# Shaping a minibinder for an IS200-like transposase domain

The starting design is a 67-residue minibinder that sets three helices against its target, a bacterial transposase IS200-like domain-containing protein.

Target: MTLYKNKYRIESTRLSNYDYSANGYYFVTICTHQKYCYFGNIINAQMQLSQLGKIAQKHWQDIPNHFNDVYIDEYVIMPNHVHGIVVINKPDKHRRDVACYVSTATNDDDINQTMSKLSPEPGSLGVIIRSYKSSVTRWCRQNDDDIFRWQPRFYENIIRDQKSLNNIRRYIINNPAKWLEDQNHVD

Starting binder: MSDEAEDFLEAFGLDFGSLSSSDRELAEFMRDSAEERIEAGDDDDDEELNQELYDMFAYLLENDDDD

Predicted structure:
């Protein structure tokens, strides 16, 4: 019985009709509740991670250890948000033997329609990010921190070309240097 | 504008009125991404967020400008 509300079934912000378990590079942004700077602060244009910031980093780095064929590219833990590039790169089981496989049935979408009817892929971007957020929250609760909260959703963008990928990588790397000194943070 | 949209916009940290060329490329990427979601039109909760983000990135691009 599907008794959950629509708010529970999905990653919050998604392009409809796109398969977020597909191979690709995904630019992800995750914010803390009310912009509170739980993860540390910027001192002299450099990120200084709090204890919780170090945990947020550790669990981000651990993402590939929890999901087959998932990798991380550039990322940054900022005082009140995380930016990162998540890479999904599954082997193509329909084409694993291409040299011996001559009659390539192109997708006229019959196979894709069947797969979308069955169930979401376990390694979808939403599952990956929800797992990450839960790991950080669980650590907090196990360590007597009942205050930490994420903003409920995350925002993602599909990176579709190398120029955008390179630009987003630079943006991520430069994030601490661009943090405004007078930026208000809520404690 | 919603608190959620404000949080994402602040996280992106783009400077109103003075976008570098790389920041402009990011803002264009984000605007186009939000527009694509709006045109797909699937979820009322996501529709408001996507529209808010689109409007702000479009505003940044229109009011930054002078390449």
């Amino acid at each position: 019985m599907t008794l959950y509300k629509n708010k529970y079934r999905i990653e919050s912000t998604r392009l409809s009709n796109y398969d977020y378990s597909a191979n690709g590079y995904y630019f992800v942004t995750i914010c803390t509740h009310q912009k509170y700077c739980y993860f540390g602060n910027i001192i002299n244009a450099q990120m200084q991670l709090s204890q919780l910031g170090k945990i947020a980093q550790k669990h981000w780095q651990d993402i590939p250890n929890h999901f087959n064929d998932v990798y991380i590219d550039e990322y940054v833990i900022m005082p009140n948000h995380v930016h990162g590039i998540v890479v999904i790169n599954k082997p193509d089981k329909h084409r694993r033997d291409v040299a011996c496989y001559v009659s390539t049935a192109t997708n006229d979408d019959d196979i894709n329609q069947t797969m979308s009817k069955l169930s979401p892929e376990p390694g979808s971007l939403g599952v990956i990010i929800r797992s990450y957020k839960s790991s950080v929250t669980r650590w907090c609760r196990q360590n007597d921190d009942d205050i930490f909260r994420w903003q409920p959703r995350f925002y993602e963008n599909i990176i579709r070309d190398q120029k955008s990928l390179n630009n987003i990588r630079r943006y991520i790397i430069n994030n601490p240097a661009k943090w405004l000194e007078d930026q208000n943070h809520v404690d | 504008m919603s608190d959620e949209a404000e949080d994402f916009l602040e996280a992106f940290g783009l400077d109103f009125g003075s976008l570098s060329s790389s920041d402009r490329e990011l803002a264009e990427f984000m605007r186009d991404s939000a527009e694509e979601r709006i045109e797909a039109g699937d979820d009322d909760d996501d529709e408001e967020l996507n529209q808010e983000l689109y409007d702000m990135f479009a505003y940044l691009l229109e009011n930054d400008d002078d390449d």

The binder's first helix lays F8 and F12 on the target's strands. Its second runs from target Y171 past N157 to E156, and its third lies beside target R153 and Y155.

All structures and effects described here come from computational prediction rather than measurement. Each round mutates the parent sequence, the best design so far.

## The face over the target's strands

Problem 1. Is the variant with F to R at position 12, D to E at 23 and D to E at 46 predicted to be a stronger binder?

Solution. No, it is predicted to be far weaker, with no reliable placement. In the parent sequence, F12 rests on target F27, T29, H83 and Y155, while D23 and D46 pair with target K178 and R153. Both acids keep their charge, so burying arginine is the likeliest cause.

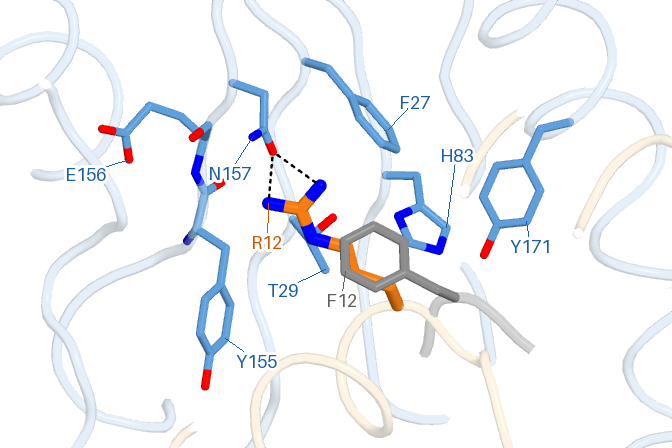
F to R at position 12 near target F27, H83 and Y155, with the old side chain gray, the new orange and target residues blue. These views use one predicted model apiece and draw its polar contacts as dashes; a bond that most other predictions lack is treated as absent in the text.

Problem 2. Give a verdict on F to W at position 8, M to E at 30 and L to Y at 49: tighter, looser or the same predicted binding?

Solution. Much looser, with no dependable modelled pose. The original residues, one from each helix, all touch target Y155. Larger rings may crowd it, and glutamate probably suits it poorly.

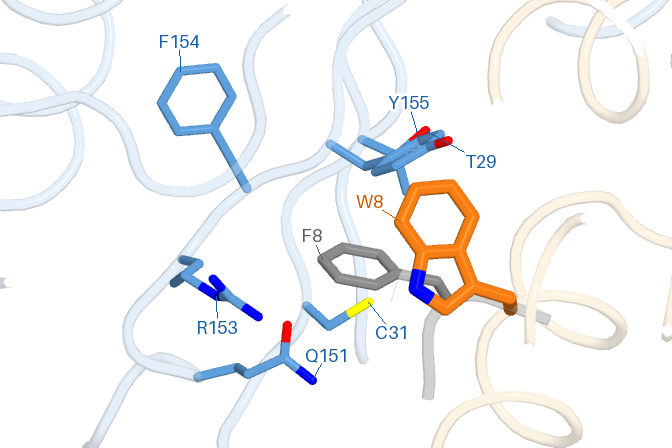
F to W at position 8, overlaid on the parent pose near target T29, C31 and Y155.

Problem 3. Is predicted binding gained or reduced with M to Y at position 30 and R to L at 37?

Solution. Greatly reduced, and the computed placement is uncertain. Tyrosine may not fit where binder M30 meets target F27, Y155 and N157. Leucine cannot reproduce binder R37's salt bridge to target E156.

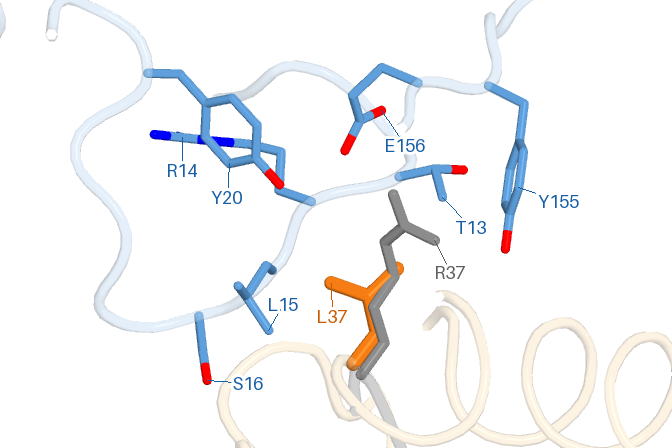
R to L at position 37, overlaid on the parent pose near target L15 and E156.

Problem 4. Hypothetically, would D to S at position 3, F to D at 29 and D to N at 46 make binding worse or better?

Solution. Far worse, the prediction says, and no clear pose emerges. Binder D3 only grazes the target, but F29 covers target I158, I159 and I168, an unfavorable setting for a charge. Losing binder D46's salt bridge may add to the cost.

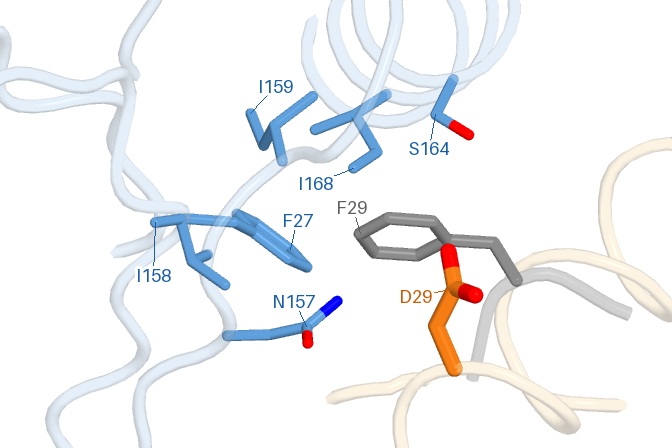
F to D at position 29 beside target I158, I159 and I168.

## The charged rim and the first helix

Problem 5. Are D to N at position 23 and E to Q at 36 expected to weaken or strengthen binding?

Solution. They weaken predicted binding. The second helix's salt bridges to target K178 and R160 become hydrogen bonds. The lost charge attraction plausibly outweighs a new hydrogen bond from binder E25 to target N167.

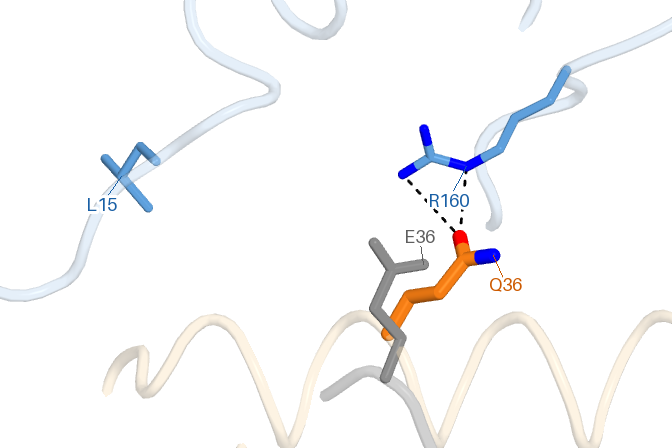
E to Q at position 36 beside target L15 and R160.

Problem 6. Do E to P at position 10 and E to F at 36 give a stronger predicted binder?

Solution. No, a far weaker one, with no settled pose in the prediction. The mutations remove the acids that pair with target K35 and R160, and proline may also disrupt the first helix.

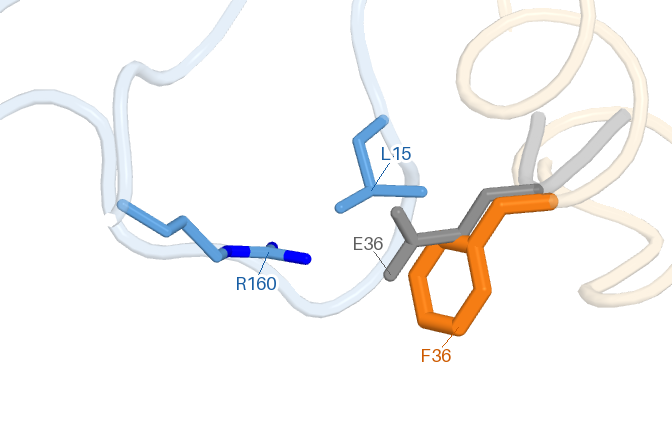
E to F at position 36, overlaid on the parent pose near target L15 and R160.

Problem 7. Is modelled binding tighter, looser or the same after D to A at position 7, F to E at 8 and D to N at 42?

Solution. Much looser, and the modelled arrangement is unreliable. Alanine cannot supply binder D7's hydrogen bond to target Q151, and glutamate puts charge where binder F8 covers target T29, C31 and F154. Binder loop residue 42 scarcely reaches the target and probably matters less.

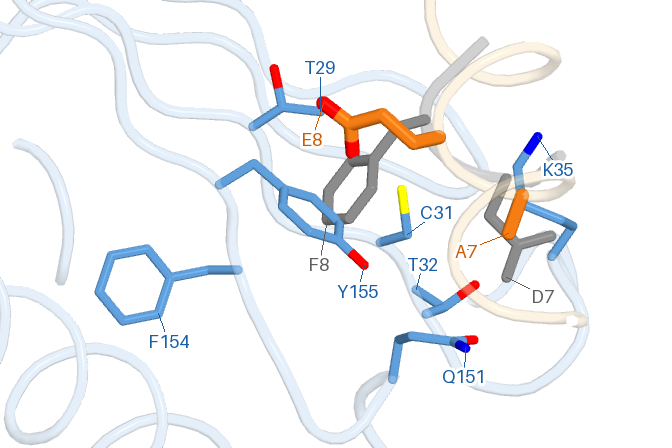
F to E at position 8 and D to A at 7 near target C31, K35 and Q151.

## Around target Y171 and the histidines

Problem 8. Is computed binding gained or reduced with L to D at position 26, F to Q at 29 and D to N at 42?

Solution. Sharply reduced, with no convincing predicted complex. Binder L26 leans on target Y171, and binder F29 on the nearby isoleucines. Polar replacements likely spoil this hydrophobic face of the second helix.

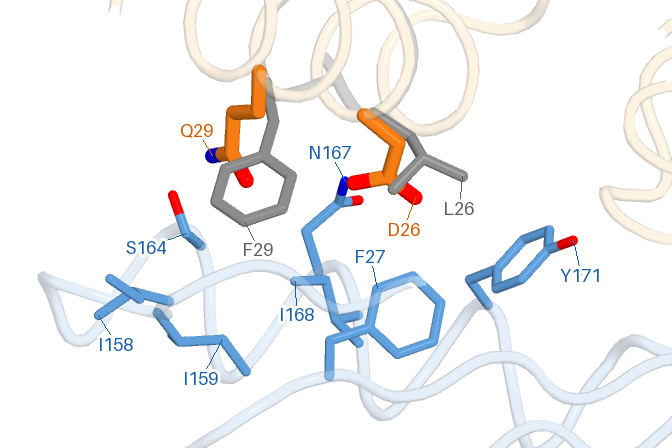
F to Q at position 29 and L to D at 26, overlaid on the parent pose near target I168 and Y171.

Problem 9. Would E to K at position 25 and L to Q at 26 make predicted binding worse or better?

Solution. Far worse, and the computed pose is in doubt. Binder E25 only brushes target K163 and N167, although lysine there could repel the former. Losing leucine's nonpolar contact with target Y171 may matter more.

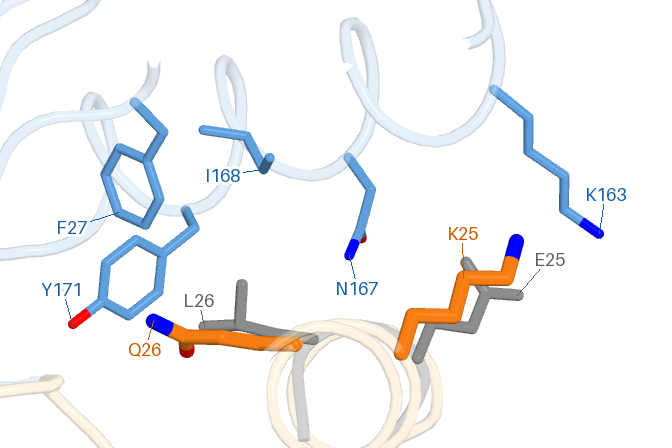
L to Q at position 26 and E to K at 25, overlaid on the parent pose near target K163 and Y171.

Problem 10. Do L to V at position 26 and L to R at 53 weaken or strengthen modelled binding?

Solution. They weaken it greatly, leaving no trustworthy predicted placement. Valine is shorter, favors helices less and may fall short of target Y171. Arginine brings charge to where binder L53 meets target Y155. Either could be responsible.

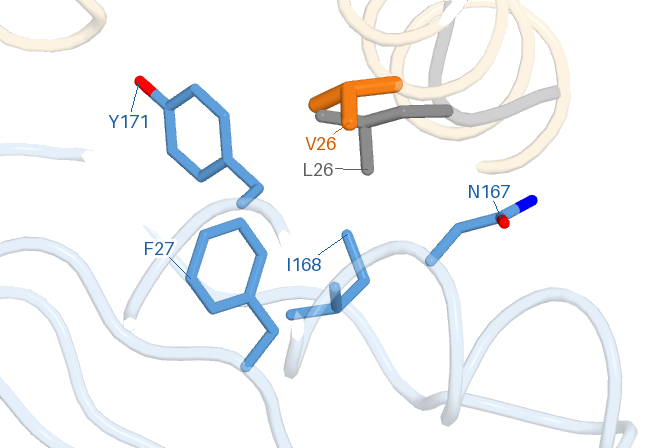
L to V at position 26 near target F27 and Y171.

Problem 11. Is the variant with E to L at position 10 and A to G at 11 expected to bind more strongly?

Solution. No, it is predicted to be weaker. Binder L10 still touches target K35 but forms no salt bridge. Binder G11 loses the packing against target H81 and the backbone hydrogen bond to target Y171, and may also loosen the helix.

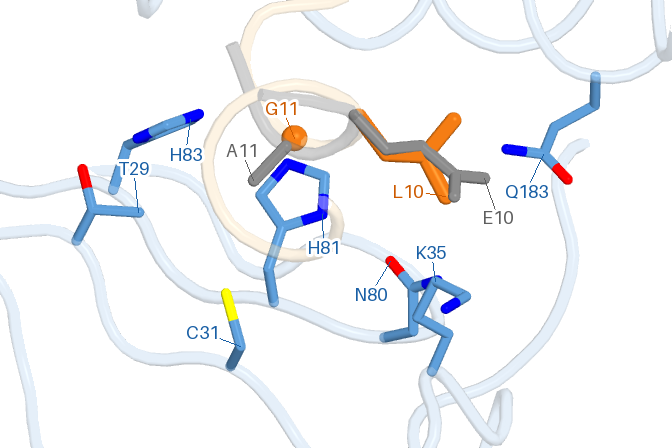
A to G at position 11 and E to L at 10 near target K35, H81 and H83.

Problem 12. Give a verdict on A to S at position 11 and D to G at 42: tighter, looser or the same?

Solution. Tighter, by prediction, and this becomes the parent sequence. Binder S11 keeps its contacts with target H81 and H83, while its backbone bonds to target N175 instead of Y171. The binder shifts, settling its F12 against target Y171 but drawing its F8 off target C31 and Q151. Binder position 42 remains marginal, which points toward serine without isolating it.

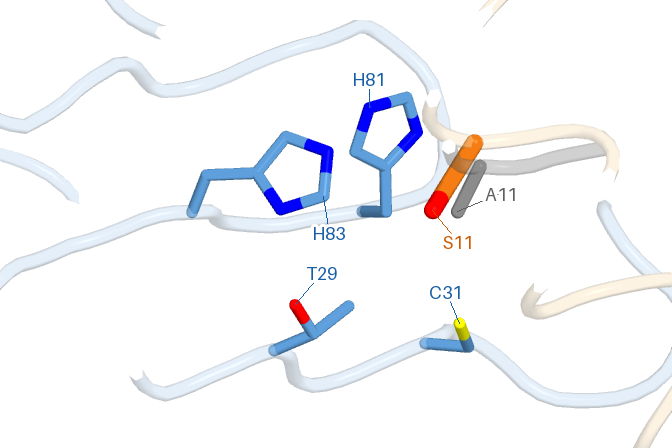
A to S at position 11 beside target H81 and H83.

## From target K178 across to R160

Problem 13. Is predicted binding gained or reduced with S to T at position 22, D to E at 23 and D to E at 44?

Solution. Gained in the prediction, so all three mutations carry forward. Binder T22 keeps the backbone hydrogen bond to target N167 and now rests against target R170 and Y171. Binder E23 loses the salt bridge to target K178, and binder position 44 makes no lasting contact. Threonine's extra methyl group is a plausible contributor.

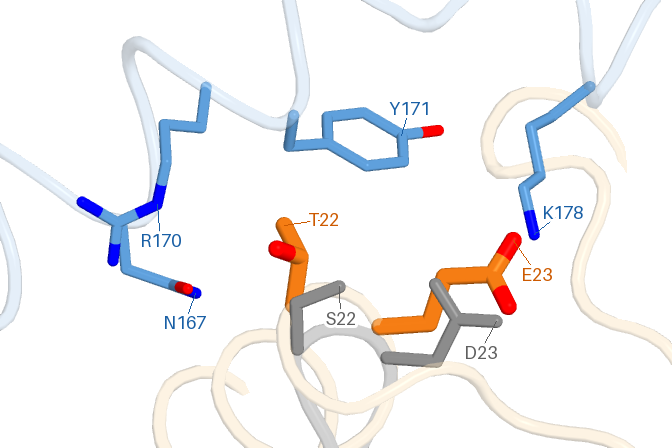
S to T at position 22 and D to E at 23 near target R170, Y171 and K178.

Problem 14. Hypothetically, would G to Q at position 13 and R to K at 37 make binding worse or better?

Solution. Better, as computed, and both join the parent sequence. Where glycine offers little, binder loop residue Q13 hydrogen-bonds to target N175 and the W179 backbone and lies against target K178 and W179. Binder K37 exchanges contacts with target T13, L15 and N157 for contact with Y18 and a salt bridge to E156. The pose shifts too, returning binder F8 to target C31 and Q151, so the credit cannot be divided.

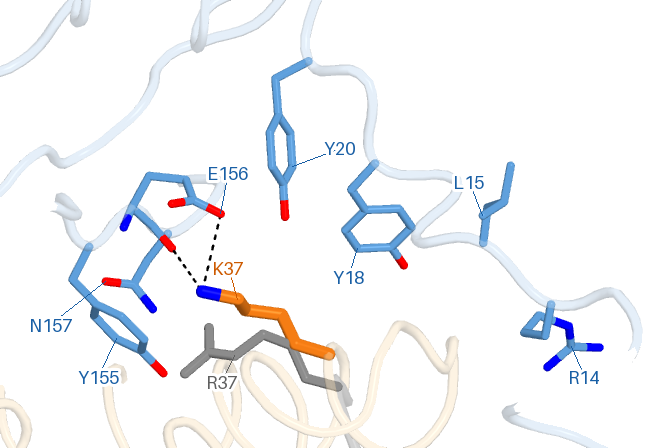
R to K at position 37 near target Y18 and E156.

Problem 15. Do F to M at position 12, D to P at 15 and S to Q at 33 weaken or strengthen binding?

Solution. They weaken predicted binding. Binder M12 still reaches target F27 and Y171 but not T29 or H83, suggesting that a ring fills this space better. Proline removes the binder loop's salt bridge to target K178, and binder F8 also loses contacts. Binder Q33's new bond to the target I158 backbone apparently does not compensate.

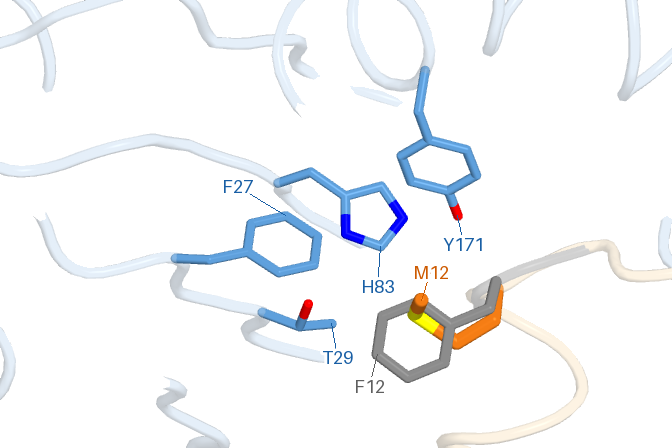
F to M at position 12 among target F27, T29, H83 and Y171.

Problem 16. Do F to M at position 29, E to Y at 36 and D to Q at 46 make a stronger predicted binder?

Solution. No, a far weaker one, modelled in a shifted pose. Binder M29 retains contact with target N157 and I168 but loses I158, I159 and S164. Salt bridges to target R160 and R153 give way to contacts with target Y18 and the F154 backbone, seemingly a poor exchange.

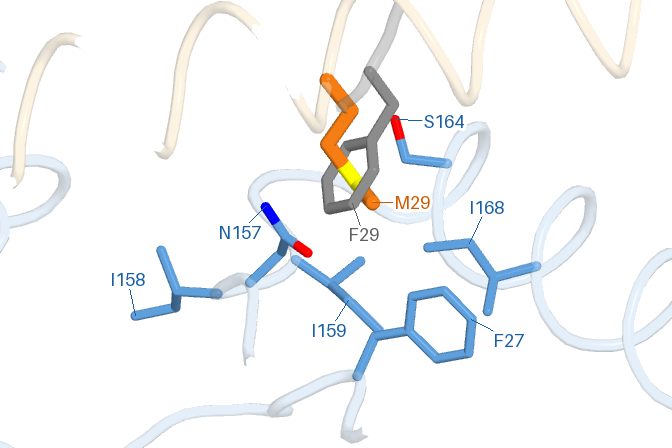
F to M at position 29 near target I158, I159 and I168.

## The whole interface

The best design comes from round 14, includes the mutations of rounds 12 and 13, and is predicted to bind far better than the start.

Final binder: MSDEAEDFLESFQLDFGSLSSTERELAEFMRDSAEEKIEAGGDEDDEELNQELYDMFAYLLENDDDD

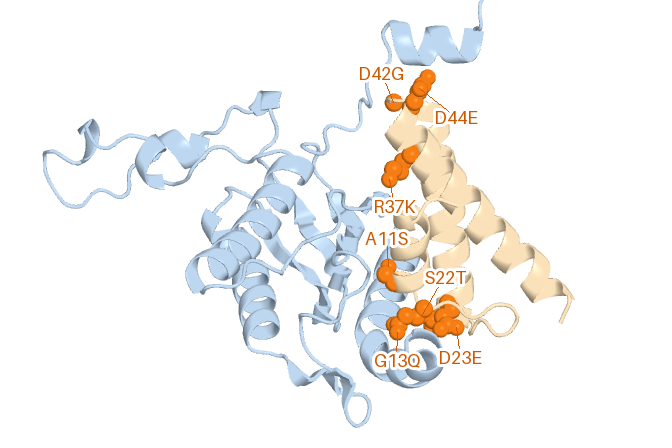
The final complex, with the target pale blue, the binder pale orange and side chains that differ from the start as orange spheres.

Because mutations always come in groups here, preferences for single positions are inferences. The predictions favor a hydrophobic center on the binder: phenylalanine at 8, 12 and 29, methionine at 30, and leucine at 26, 49 and 53. Around it they favor serine at 11 by the target's histidines, glutamine at 13 toward target N175 and W179, and threonine at 22 against target R170 and Y171.

At the rim, they favor binder acids at 10, 36 and 46, facing target K35, R160 and R153, and lysine at 37, facing target E156. They argue against neutralizing those charges, putting proline or glycine within the first helix, and introducing charged, polar or bulkier side chains into the hydrophobic center.